# Mutating a nanobody against a DUF2642 domain protein

The target was a DUF2642 domain-containing protein from a Syntrophomonadaceae bacterium.

Target sequence: MDGRRLFTLLLLLILIRSKSQPLPNPDLPPAPMKFGDHLLTLINHQVTVHTTSSSSFQGILTAVNPDFLTLSQRVNPPQAAFIPLHMIAAVTVSVPQLFSPE

Starting nanobody, numbered sequentially along the chain: EVQLVESGGGLVQPGGSLRLSCAASGFNVSWYDIAWFRQAPGKEREGVSGINTGRGTTYYADSVKGRFTISSDNAKNTVYLQMNSLRPEDTAVYYCAREDIVIYADGSVREMEYWGKGTLVTVSS

Structure prediction before any mutation:
């Protein structure tokens, strides 16, 4: 499976989980993912991090822990940004098109 | 403000060529998947081609493979669709688009879409 198909499947899984939080049978699935759990699924993906102060940071998400996340920024020379989770309002991920990716 | 503006549409004979442009503003195209869609009269909108220059990936619908080429000029923040060997069935309004998933700190997730106004391509003798 090439990287675009894997990326598309991961983004679709995130979208399906958030949109399909129905009340299933008594063997209910786990509660909706917390913010940190969503971020873990995006490791190695391009993201934009939006802070509560309206600034934004773009990069590849390389690490997530309970206190902060790490972005690898595509600059010359390469740089890392460490962003405390409590400063983050949202994270944006670009979705590959819904037509057949082949 | 995120904006996408298509240009380059027009009337062309079958077998001809056109190049469409999608000029983006308010964001850097190299960090996002940008795609072309088209909608012919009486039909549903369909995906045509997509590009993410940051990942180095491109996508094509089966109906256009080998005839259409998507590319970008990141310095101009513009995505192109080169359309060759055009057929009457390629007649449509062509749109460029960006689709995002936004994950908020409270764990909620929303889908965001940005579309241009479209540019008409007519392939007719």
């Amino acid at each position: 499976m090439d990287g675009r198909r894997l990326f598309t499947l991961l983004l679709l899984l995130i979208l399906i989980r958030s949109k399909s939080q129905p009340l299933p049978n008594p063997d209910l699935p786990p509660a909706p993912m917390k913010f940190g759990d969503h971020l873990l699924t995006l490791i190695n993906h391009q993201v934009t991090v939006h802070t509560t102060s309206s600034s934004s940071f773009q990069g590849i998400l390389t690490a997530v822990n309970p206190d902060f996340l790490t972005l690898s920024q595509r600059v010359n020379p390469p740089q890392a940004a460490f962003i405390p989770l409590h400063m983050i309002a949202a994270v944006t991920v670009s979705v590959p098109q819904l037509f057949s990716p082949e | 403000e995120v904006q996408l503006v298509e240009s380059g549409g027009g009337l062309v004979q079958p077998g001809g060529s056109l190049r469409l442009s999608c000029a983006a503003s308010g964001f850097n195209v190299s960090w996002y998947d940008i795609a072309w869609f088209r909608q012919a009269p009486g039909k549903e909108r369909e995906g045509v081609s997509g590009i993410n220059t940051g990942r180095g990936t491109t996508y094509y619908a089966d109906s256009v493979k080998g005839r259409f080429t998507i590319s970008s000029d990141n310095a101009k923040n513009t995505v192109y669709l080169q359309m060759n060997s055009l057929r009457p069935e390629d007649t449509a309004v062509y749109y460029c688009a960006r689709e995002d998933i936004v994950i908020y700190a409270d764990g909620s997730v929303r889908e965001m879409e940005y579309w241009g106004k479209g540019t008409l391509v007519t392939v007719s003798s």

All structures and binding outcomes here were computed, and none came from an assay.

Candidate 1. When Y104F was applied to the binder's CDR3, predicted binding stayed flat. Either ring rested on target A90, so the tyrosine hydroxyl appeared to add little. The starting design remained the current lead.

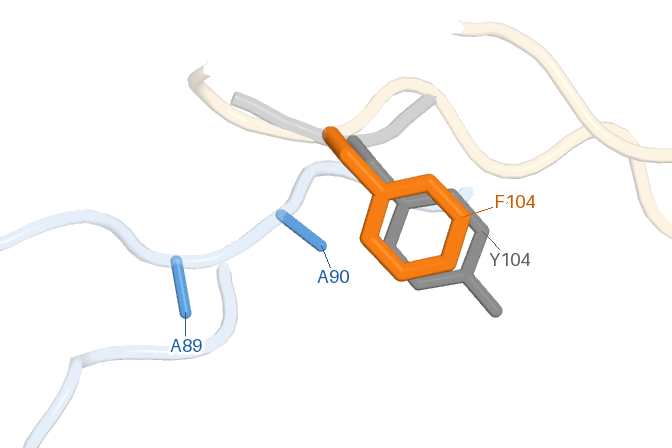
Y104F beside target A89 and A90, with the old side chain gray, the new one orange and target residues blue. Here and below, any dashes link polar atoms that lie close in one sampled model; a bond that most other predictions lack is treated as absent in the text.

Candidate 2. Scoring D33H, in CDR1, suggested unchanged binding. Histidine kept the hydrogen bond from its backbone to target S94 and still lay against V95 and P96, but lacked aspartate's side-chain bond to S94. Binder R55 gained a bond to the backbone of target N44. The mutation was not kept.

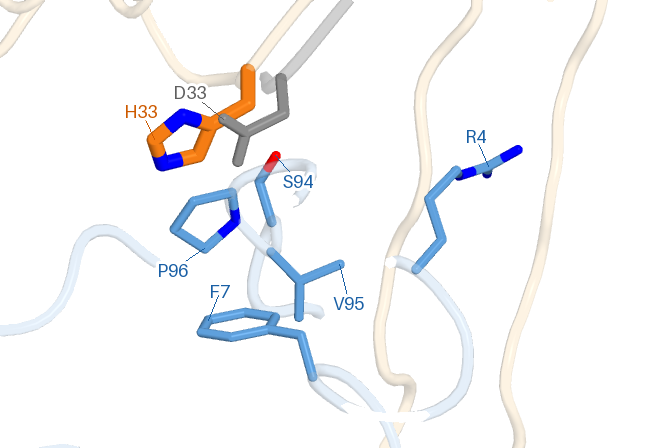
D33H near target S94, V95 and P96.

Candidate 3. The binder was changed by D33N/R55K, with no net effect on predicted binding. Asparagine hydrogen-bonded to the backbone of target S94 but lost touch with V95. In CDR2, the backbone of R55 had bonded to target Q46, whereas lysine found no stable partner. A gain and a loss may have cancelled, and neither mutation was retained.

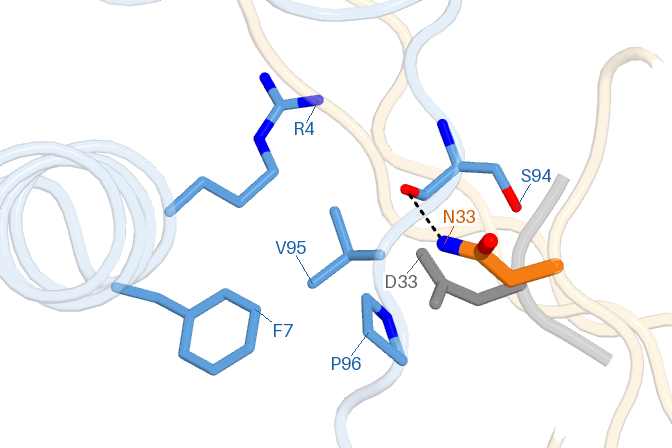
D33N with target S94, V95 and P96.

Candidate 4. With W31F/A105P applied, modelled binding held level. In CDR1, tryptophan had covered target Q46, Q58, G59 and R74 and hydrogen-bonded to Q58; the smaller phenylalanine packed only against Q58. In CDR3, proline, which has no amide hydrogen, lost the backbone bond to target A89. The contacts did not explain why these losses were tolerated. The current lead stood.

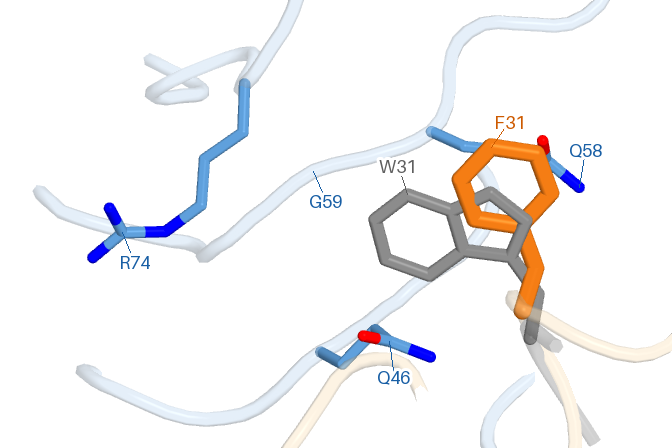
W31F among target Q46, Q58, G59 and R74.

Candidate 5. Scoring E99F, in CDR3, predicted better binding. The backbone pairing with target V95 survived, while side-chain packing moved from V95 to Q97. Binder A35 lost contact with target Q97, and binder Y59 reached target P96. A broad, uncharged ring plausibly suited this largely nonpolar target loop better than a carboxylate, which is costly to shield from water. This candidate became the current lead.

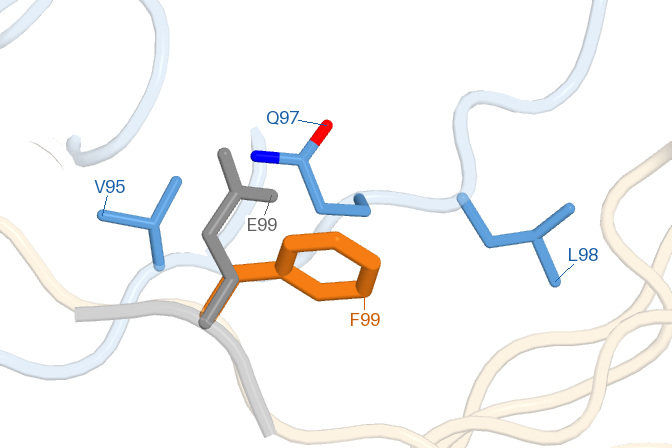
E99F beside target V95, Q97 and L98.

Candidate 6. The binder received A105F in CDR3, and no net change in computed binding followed. Like alanine, phenylalanine touched target A89 and paired with its backbone, so the extra bulk found no new partner. Binder V109 also lost contact with target H38. The mutation was dropped.

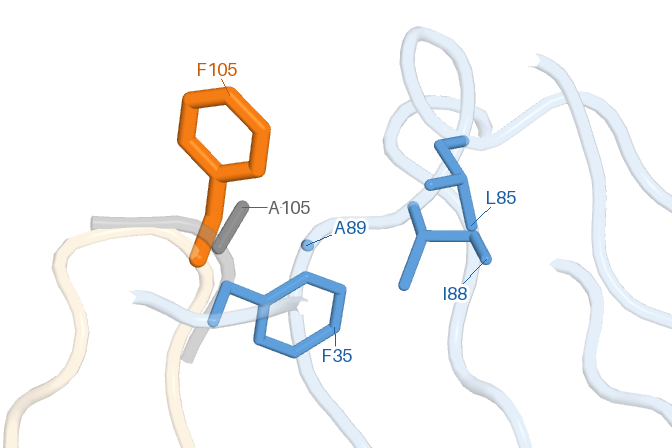
A105F near target F35, I88 and A89.

Candidate 7. When D33N was applied alone to the current lead, predicted binding went up. Aspartate had been bonding to target S94 only through its backbone; asparagine added a side-chain bond and stayed against V95 and P96. Nearby, the side chain of binder R55 bonded to target Q46 and the N44 backbone, and binder S30 took over backbone bonding to Q46 from W31 and R55.

An amide can both donate and accept hydrogen bonds, which may have suited S94. The flat result of candidate 3 could then have reflected either the accompanying R55K or the absence of E99F. D33N was carried forward.

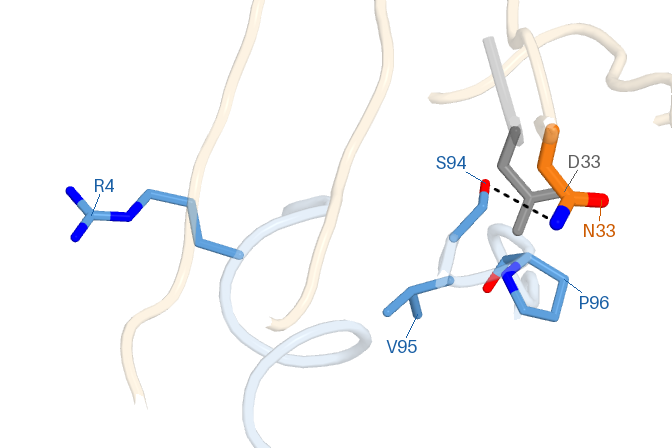
D33N alongside target R4, S94, V95 and P96.

Candidate 8. Scoring R55N/E111I pointed to poorer predicted binding. The long arginine had reached target N44 and Q46, while asparagine held no lasting contact, and binder S30 also lost its bond to Q46. In CDR3, isoleucine lay against target F7 as glutamate had. Losing arginine seemed the likelier cause, although the mutations were not separated. Both were discarded.

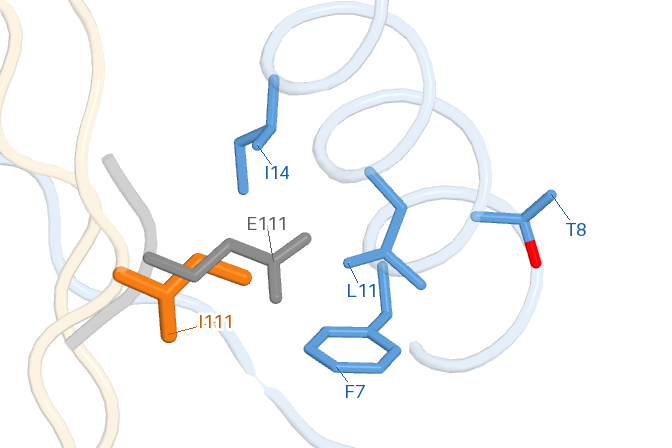
E111I near target F7, L11 and I14.

Candidate 9. The binder was changed by N52Y/D100I, and a large impairment of predicted binding followed. In CDR2, N52 had hydrogen-bonded to target Q46, but tyrosine made no steady contact. Binder S30 lost its bonds to target Q46 and R74, and binder W31 came off Q46. In CDR3, isoleucine kept aspartate's contact with target T92 and added V93. The bulky tyrosine may have disrupted the polar network around Q46, though a cost from D100I could not be excluded. The current lead was unchanged.

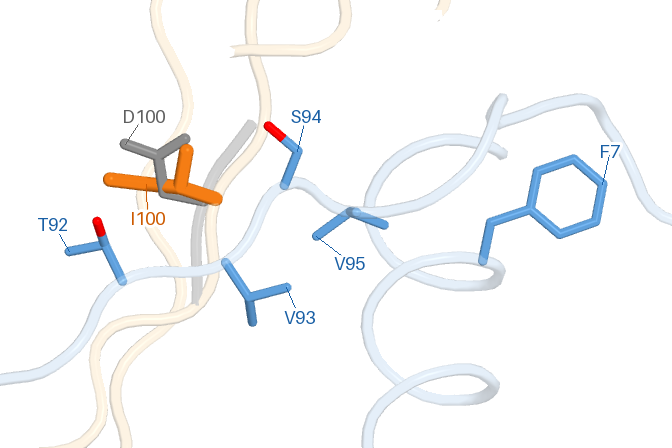
D100I beside target T92, V93, S94 and V95.

Candidate 10. With S30N/Y59R applied, modelled binding rose. In CDR2, tyrosine had touched target F99, and arginine extended across both L98 and F99. Its long, flexible chain and flat guanidinium group can lie well against aliphatic and aromatic residues. In CDR1, N30 kept serine's backbone bond to target Q46 but not that to R74, and binder R55 lost its bond to Q46. The wider loop contact offered a possible explanation, but neither mutation was tested alone. Both entered the current lead.

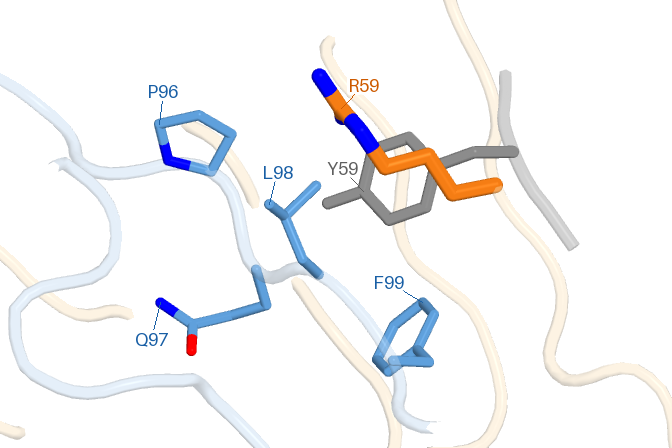
Y59R with target P96, Q97, L98 and F99.

Candidate 11. Scoring F99M in the binder suggested no change in binding. Methionine preserved the backbone pairing with target V95 but gave up the ring's contacts with R4 and Q97, while binder N33 gained a bond to the target S94 backbone. Nonpolar character may therefore have mattered more here than aromaticity. Phenylalanine stayed.

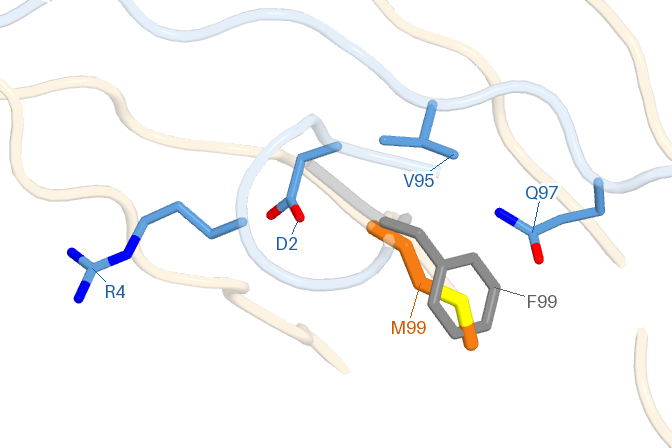
F99M near target R4, V95 and Q97.

Candidate 12. The binder took A105Y, with no net effect on computed binding. Side-chain packing moved from target A89 to the helix residue F35, and the backbone bond to A89 persisted. Together with the proline and phenylalanine results, this suggested a permissive position. Alanine was retained.

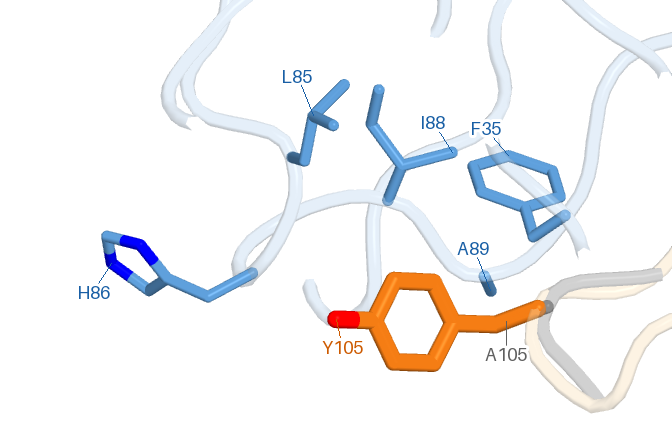
A105Y near target F35, I88 and A89.

Candidate 13. When Y104F was applied again, now to the current lead, predicted binding stayed level. The ring sat on target A90 with or without its hydroxyl, as in candidate 1. The mutation was not adopted.

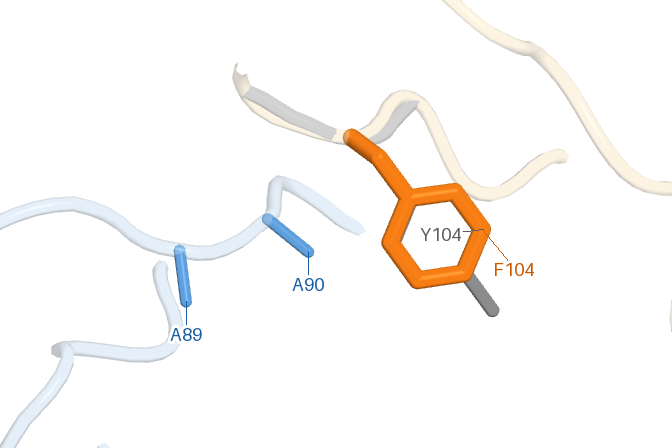
Y104F next to target A89 and A90.

Candidate 14. Scoring R59Y/F99E, which restored the starting residues at both positions, predicted poorer binding. Tyrosine touched target Q97 and F99, whereas arginine had covered L98 and F99. Glutamate kept the backbone pairing with target V95 but lost the ring's packing against R4 and Q97. This agreed with candidate 5 in disfavoring glutamate, although the share due to R59Y was unknown. The pair was rejected.

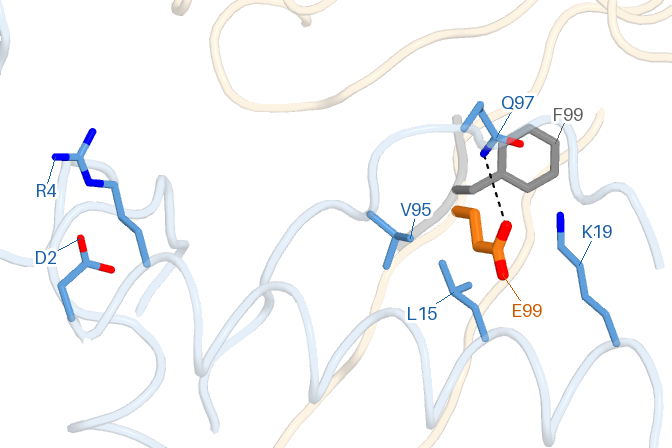
F99E with target R4, V95 and Q97.

Candidate 15. The binder's CDR3 was changed by V102I/Y104D, and predicted binding showed no net shift. Valine and isoleucine alike only grazed target A90, V91 and T92. Aspartate gave up tyrosine's packing on A90, while binder Y32 and N33 gained bonds to target Q58 and the S94 backbone, respectively. The side chains at 102 and 104 seemed to contribute little, consistent with a strand whose alternate residues face away from the main contact surface. Neither mutation was kept.

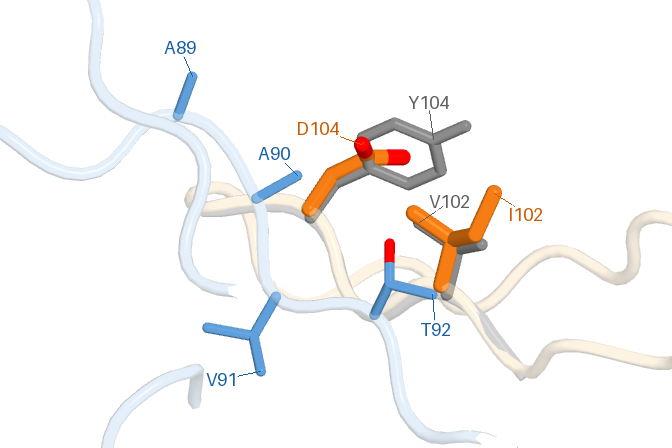
V102I/Y104D along target A89, A90, V91 and T92.

Candidate 16. With N33S/F99E applied, modelled binding fell sharply, and the binder shifted on the target. Serine kept the backbone bond to target S94 but lost asparagine's side-chain bond and its contact with V95. Glutamate still met target V95 and Q97 but no longer R4. Binder N52 let go of target Q46, and binder A35 of Q97, despite new hydrogen bonds from binder W31 and D100. Weakening neighboring holds on the same target segment may have loosened the pose, but the individual effects were unresolved. Both mutations were discarded.

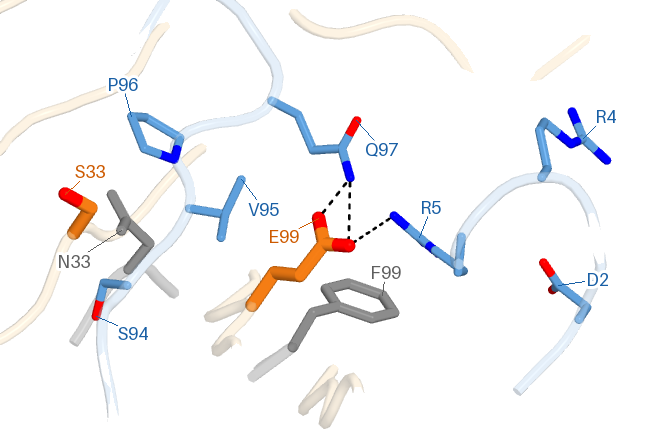
N33S/F99E near target R4, S94, V95, P96 and Q97.

The best design was candidate 10, which carried S30N/D33N/Y59R/E99F. It was predicted to bind far better than the start, and its interface was modelled with confidence.

Final sequence: EVQLVESGGGLVQPGGSLRLSCAASGFNVNWYNIAWFRQAPGKEREGVSGINTGRGTTRYADSVKGRFTISSDNAKNTVYLQMNSLRPEDTAVYYCARFDIVIYADGSVREMEYWGKGTLVTVSS

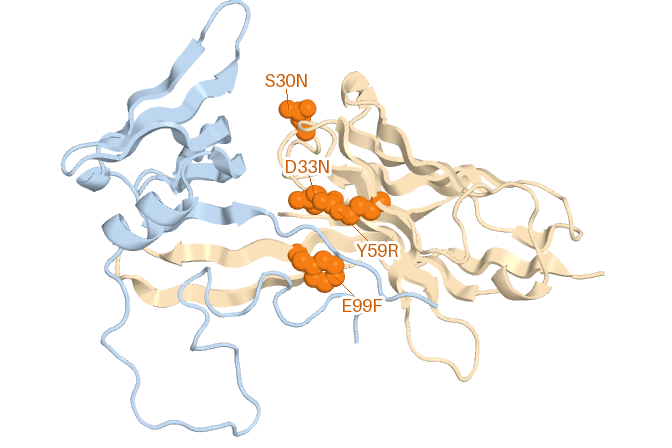
The final complex, with the target pale blue, the binder pale orange and the side chains of S30N/D33N/Y59R/E99F as orange spheres.

The predictions favored a binder whose CDR3 ran along the target's strand, with the backbones of binder residues 99, 101, 103 and 105 paired to target V95, V93, V91 and A89. Binder I101 packed against target I14 and V95, binder I103 against target F35 and H38, and binder E113 formed a salt bridge with target R4, though none of these was varied.

Along target S94 to F99, the predictions favored a sizeable nonpolar side chain at binder position 99, either phenylalanine or methionine, and in that setting asparagine at 33. Arginine at 59 was favored in combination with asparagine at 30. Around target N44 and Q46, they favored keeping the binder's hydrogen-bonding N52 and long-reaching R55.

The mutations tried at binder positions 102, 104 and 105 offered no predicted gain. The clearest thing to avoid was glutamate at 99. Tyrosine at 52, asparagine at 55 and serine at 33 also looked unfavorable, although each was seen only alongside another mutation.